# Side-chain changes in a minibinder for a helical fish protein

The site posed a problem of mixed chemistry: nonpolar helical surface lay among acidic and basic side chains, and a binder had to cover the former while accommodating the latter. The target was a protein from Euteleosteomorpha annotated "Transport and", possibly a single domain of it. All structures and binding outcomes were computed, not measured.

Target sequence: MRKEEREKGRKEERRKLSSCLTALIKTEREAEVRRAAVHVITQLLRGLCDRTTQVLSEVLLDLYRALRWVVGSDPDDVAVLHAQLALEELDTIMRRFIFPEQKLQKKIVVLP

Starting 72-residue minibinder: GKKKEEEELKIYEELLEKLLEAAEKKGNPKAKKFVEEFKDDMKILIKAAIKSGSPDAVEPFFRLFFSIILDN

Predicted complex (target, then binder):
């Protein structure tokens, strides 16, 4: 019972964080605010690193969509660049999660 | 009003300074660099969140960033 309440609390906190970042990105008039919101997403991805999928699992899709929206829609070149960098960080994290690097070493095999 | 917003901003700025102190005491160069890059962005986001009437969104940022620093 206490474990479920703590998990619900943490999930709600993650959703509030995602909603705030996404709203700032899509609605703020000042490019400085949008740039900061995108940059904070990058910092979260870097700081969590391999823990990103565990900690942010429920909001990753929302964050990804917001970053894609910036790349496609934001008139500010700096915000677009930051969003592209954030998408590269996310891609790196997802690749390590799905395709662990050690699988590549098995390709050195004797001829048929 | 404006006076209420400035009081909330001061509270979060003090919390941001404590986050920086924790990173410095940790002694990890990566943690220090992470907080230095984070602080300017967080000041901007805190002001925006308070101005928009969403101060509730600010606390999760600090809890997550403290977790990142203390776990590293």

The binder met the target through its second and third helices. Each variant was built on and compared with the template, the best design up to that point. Mutations always refer to the binder.

## 1. M42→E + L45→E + F61→T

Binder L45 lay against target A36, A37 and V40, F61 against target L17, C20, L21 and V40, and M42 grazed target V40. The variant was predicted to bind worse and had no reliable pose. Placing carboxylates by a nonpolar surface while removing an aromatic ring probably undermined hydrophobic burial.

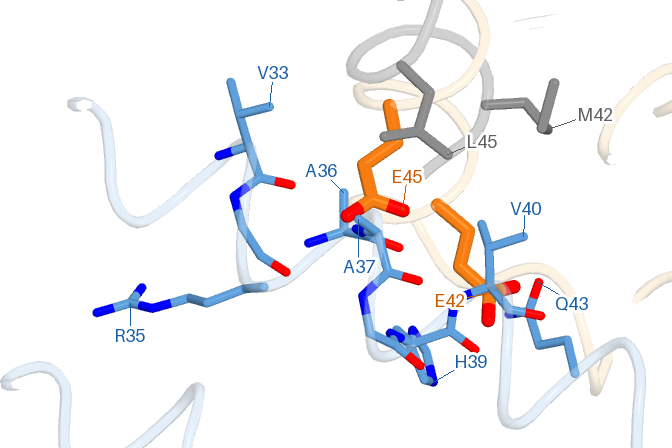
L45→E and M42→E (old side chains gray, new orange), overlaid on the template's pose near target A36, A37 and V40 (blue). These views use one predicted model apiece and draw its polar contacts as dashes; the discussion ignores those that don't recur across predictions.

## 2. D41→E + P60→S

Binder D41 contacted target A36 and hydrogen-bonded to target H39, while P60 rested on target E13. This pair scored below the template. No dependable pose emerged, leaving open whether the longer acid or the loss of proline was responsible.

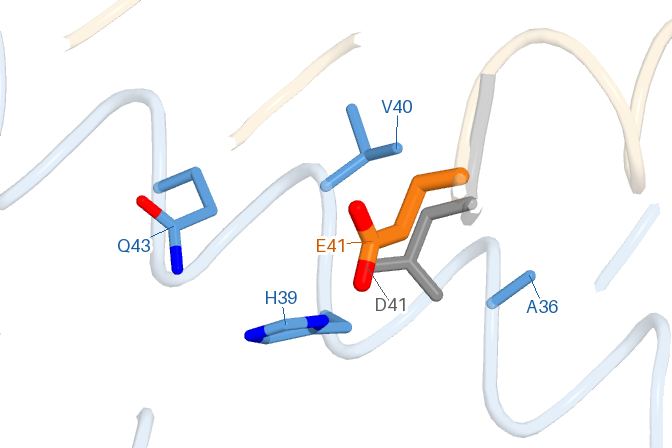
D41→E beside target A36, H39 and V40.

## 3. F34→L + I44→Y

Binder F34 covered target Q43 and G47, and I44 met target E32, V33 and A36. Predicted binding weakened, and the model could not place the variant with confidence. Leucine may have covered the exposed surface at glycine less well, or tyrosine may have been too bulky.

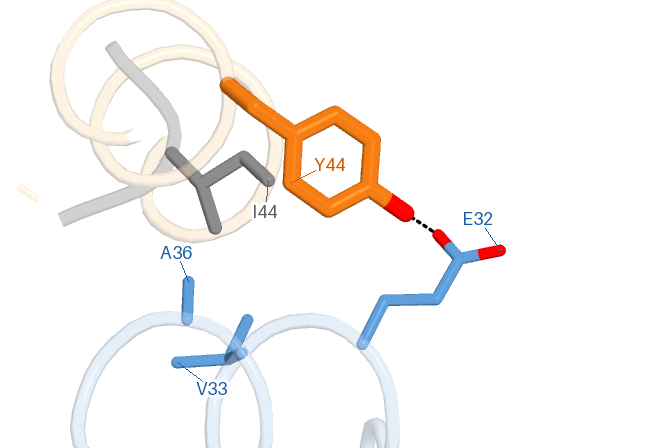
I44→Y beside target E32, V33 and A36.

## 4. F34→Y + A57→Y + F65→Y

Binder F34 sat over target Q43 and G47, A57 touched target C20, and F65 touched target L44. The three tyrosines scored below the template. The pose was uncertain, but crowding at position 57 or burial of unpaired hydroxyls were plausible causes.

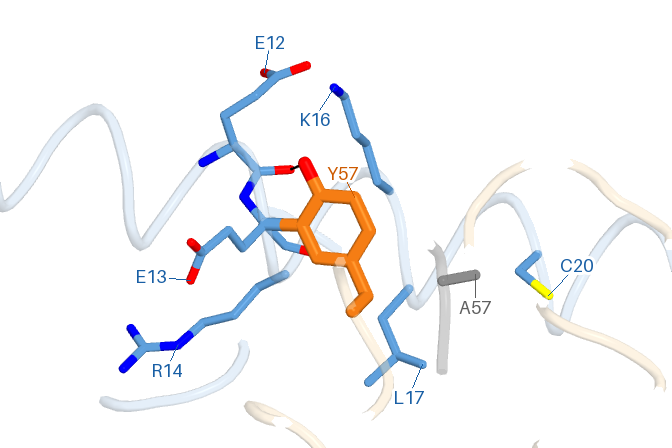
A57→Y near target K16, L17 and C20.

## 5. E37→D + D56→S

Binder E37 only brushed target H39 and Q43, and D56 had no persistent partner. The variant was predicted to bind better and became the template. D37 kept the same marginal contacts and S56 made no lasting ones, so the contacts did not explain the gain.

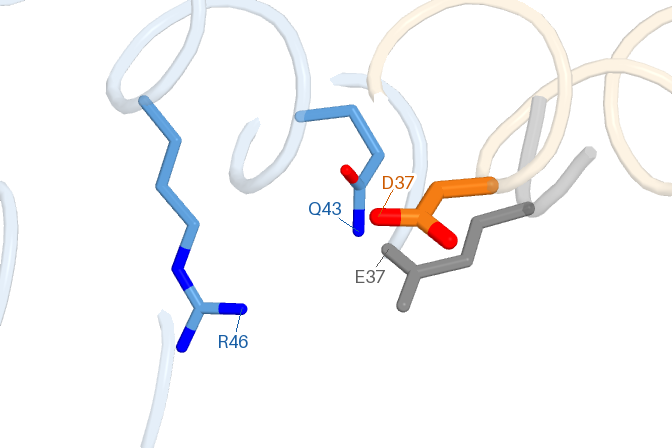
E37→D near target Q43 and R46.

## 6. F38→Y + M42→I

In the new template, binder F38 leaned on target Q43 and M42 on target V40. Although chemically modest, the mutations scored far below it and left no trustworthy pose. The added hydroxyl or the stiffer, β-branched isoleucine may have fitted poorly.

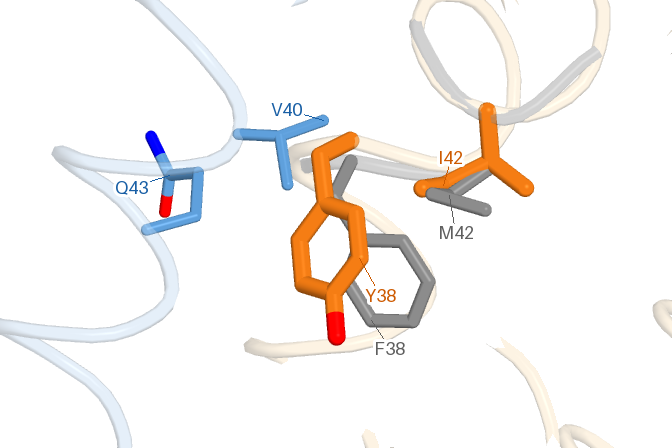
F38→Y and M42→I beside target V40 and Q43.

## 7. D41→T + P60→K

Binder D41 met target A36 and hydrogen-bonded to target H39, and P60 contacted target E13 and L17. The prediction was for much worse binding, without a reliable pose. Threonine may have suited the histidine poorly, or lysine may have brought unwelcome charge near target L17 and K16.

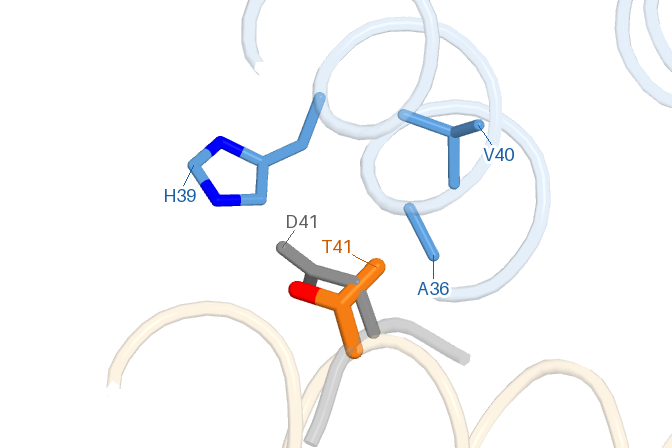
D41→T beside target A36, H39 and V40.

## 8. S52→R + S67→F

Binder S52 had no consistent target contact, and S67 just reached target R51. This variant scored far above the template and replaced it. Binder R52 hydrogen-bonded to target T27 and formed a salt bridge with target E28, while F67 settled against target L48 and V55. Both probably extended the interface, one pairing with an acidic loop and the other covering nonpolar surface, but their shares were not separated.

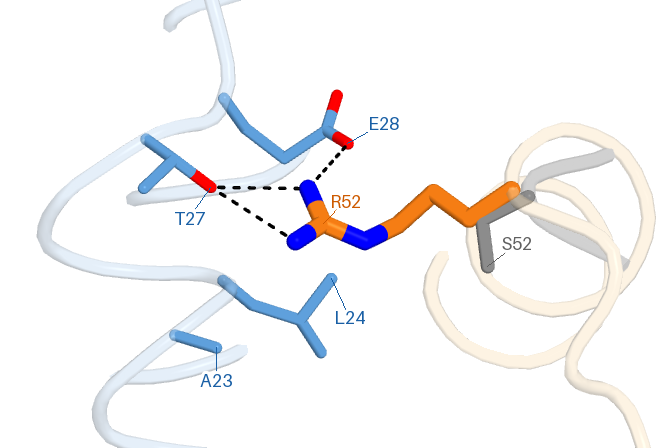
S52→R near target A23, L24, T27 and E28.

## 9. F34→H + A48→S

Binder F34 lay on target Q43 and G47, and A48 on target V33. The variant was predicted to bind much worse and could not be positioned reliably. Both mutations roughly preserved size while adding polarity, suggesting a cost for burying polar atoms at one or both sites.

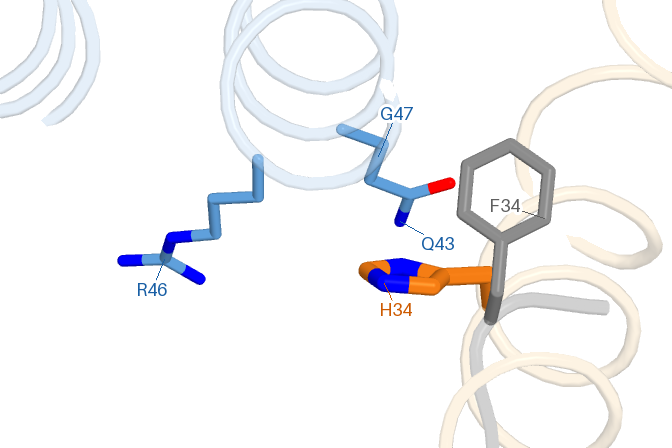
F34→H near target Q43, R46 and G47.

## 10. R52→E + F65→Y

Binder R52 engaged target T27 and E28, and F65 rested against target L44. The result fell far below the template. Y65 retained its contact, whereas E52 lost the arginine's bonds and put negative charge close to target E28. Repulsion was a likely cause, although the tyrosine hydroxyl could also have contributed.

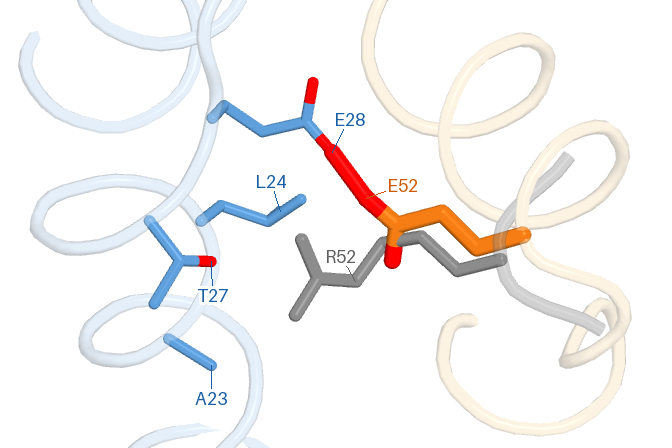
R52→E near target T27 and E28.

## 11. L45→A + R52→F + I68→L

Binder L45 contacted target L24, A36, A37 and V40, R52 bonded to target T27 and E28, and I68 met target G47 and L48. Much weaker binding was predicted, with no credible pose. Alanine presumably left a cavity and phenylalanine could not form a salt bridge; the effect of L68 remained unknown.

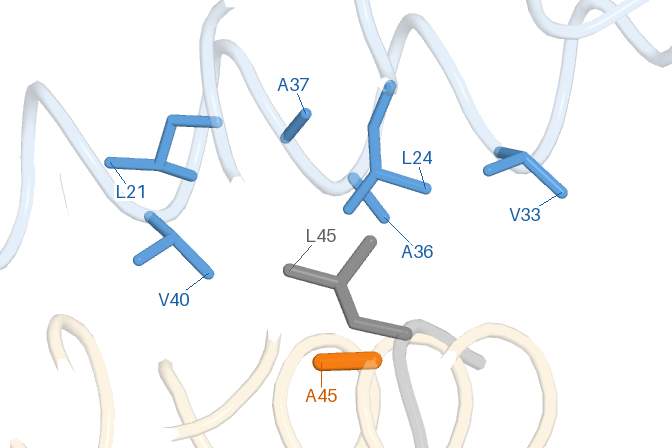
L45→A overlaid on the template's pose near target L24, A36, A37 and V40.

## 12. A48→V + P60→A

Binder A48 touched target V33, and P60 touched target E13 and L17. The variant scored far below the template. V48 additionally reached target L24, while A60 kept only target E13. Elsewhere, binder F65 gained target V40, but L45 lost target L24 and F61 lost target C20. The larger valine may have displaced its neighbors, or removing proline may have loosened the third helix.

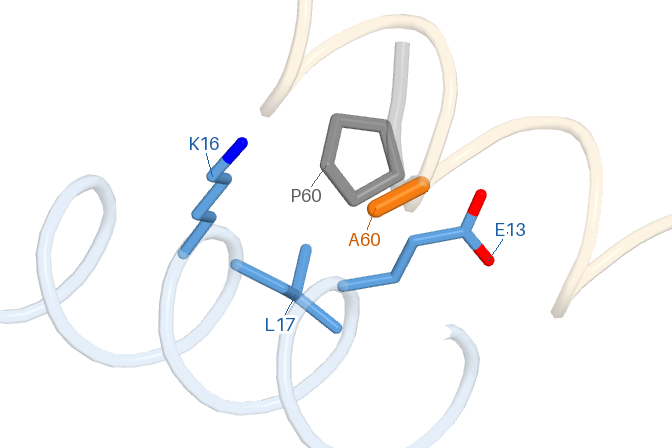
P60→A beside target E13, K16 and L17.

## 13. F34→S + D37→Y

Binder F34 covered target Q43 and G47, while D37 skirted target H39 and Q43. Predicted binding dropped sharply. S34 made no lasting contact and Y37 only grazed target H39. Binder L45, L64 and F67 also lost target L24, L17 and V55, respectively. The ring at position 34 probably helped seat the wider interface, a role that Y37 did not take over.

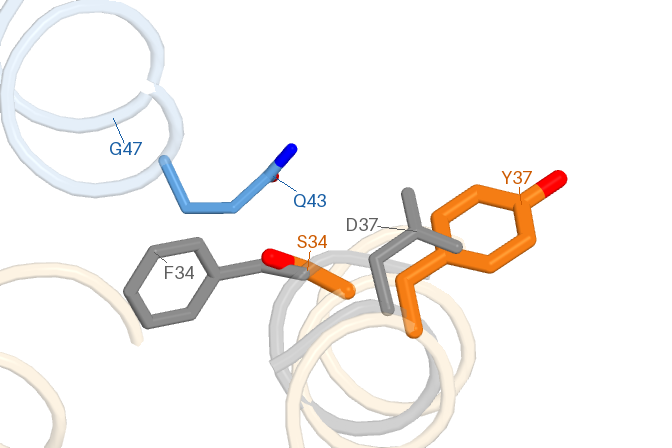
F34→S and D37→Y near target Q43 and G47.

## 14. D41→N + F61→L

Binder D41 contacted target A36 and hydrogen-bonded to target H39, while F61 met target L17, C20, L21 and V40. The variant scored about level with the template, which was retained. N41 kept its packing without the hydrogen bond, and L61 contacted target L17, V40 and L44. Binder F65 gained target Q43, while L45, R63 and L64 lost target L24, E13 and L17, respectively. Leucine apparently preserved enough nonpolar coverage, and the hydrogen bond seemed dispensable here.

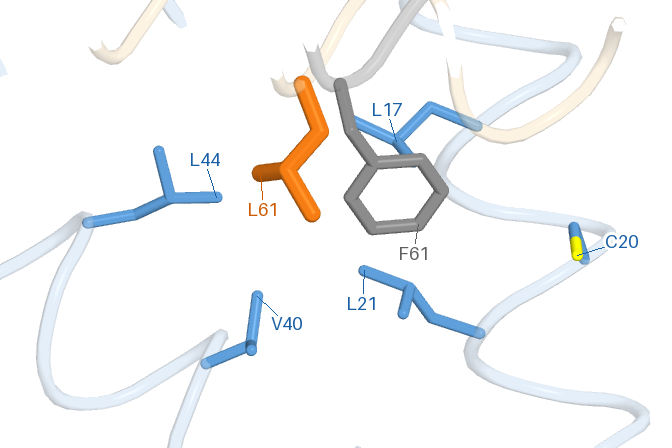
F61→L among target L17, C20, L21, V40 and L44.

## 15. F38→P + K51→R + R63→N

Binder F38 touched target V40, K51 lacked a stable partner, and R63 formed a salt bridge with target E13. The combination was predicted to bind better and was carried forward. Binder P38 rested on target Q43, binder R51 paired with target E28, and N63 barely reached target E13. Binder F61, L64 and F65 gained target L44, L56 and V40, respectively, while L45 lost target L24 and P60 lost target E13. The new salt bridge and the repacking may together have outweighed these losses.

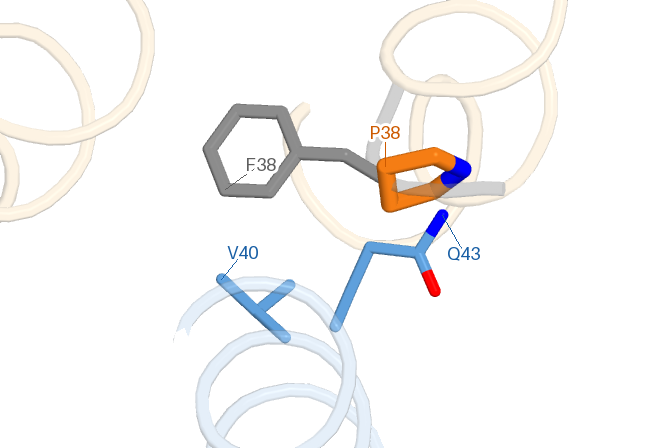
F38→P beside target V40 and Q43.

## 16. D41→N + P60→V

Binder D41 still met target A36 and hydrogen-bonded to target H39, and P60 now lay against target K16 and L17. The variant scored below the template. N41 preserved those contacts, including the hydrogen bond, while V60 contacted target E13 and L17. Binder A57 gained target C20 and F65 gained target Q43, but L64 lost target L56. Since N41 had been tolerated in variant 14, losing proline was the likelier cause, though the backgrounds differed.

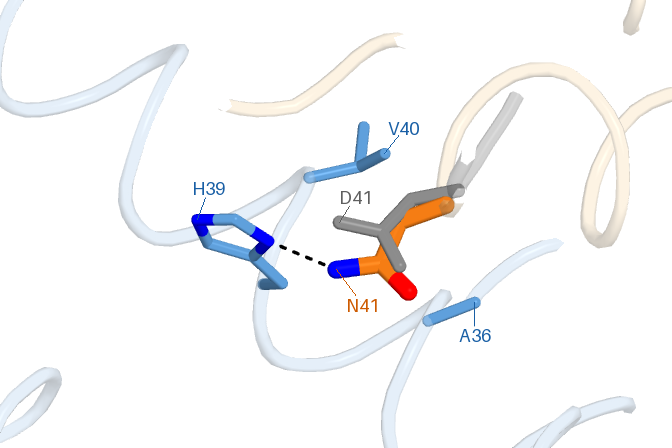
D41→N beside target A36, H39 and V40.

## The best design and the target's preferences

Variant 15 was best overall, with a confidently modelled interface and much better predicted binding than the start. It carried E37→D + F38→P + K51→R + S52→R + D56→S + R63→N + S67→F.

Final sequence: GKKKEEEELKIYEELLEKLLEAAEKKGNPKAKKFVEDPKDDMKILIKAAIRRGSPSAVEPFFNLFFFIILDN

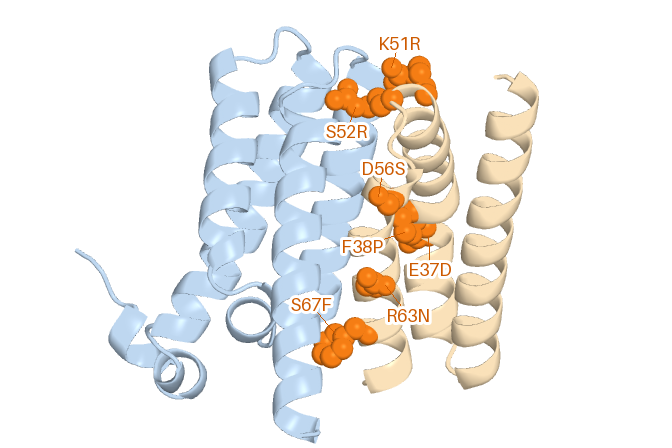
The final complex, with the target pale blue, the binder pale orange and side chains differing from the start as orange spheres.

The predictions favored a continuous nonpolar face: binder I44, L45 and a small A48 against target V33, A36 and A37; M42, F61, L64 and F65 around target V40 and L44; and F67 and I68 toward target L48 and V55. They also favored phenylalanine at binder position 34, over target Q43 and G47, and proline at 60, by target L17. Leucine appeared acceptable at 61.

At the rim, they favored arginines at binder positions 51 and 52 facing target E28, and aspartate or possibly asparagine at 41 by target H39. Binder D71 and N72 bonded to target R51 but were never varied.

The predictions disfavored polar groups in the nonpolar face, shrinking L45, enlarging A48, replacing F34 or P60, and placing an acid beside target E28. Because every variant combined mutations, these single-position preferences remained inferences.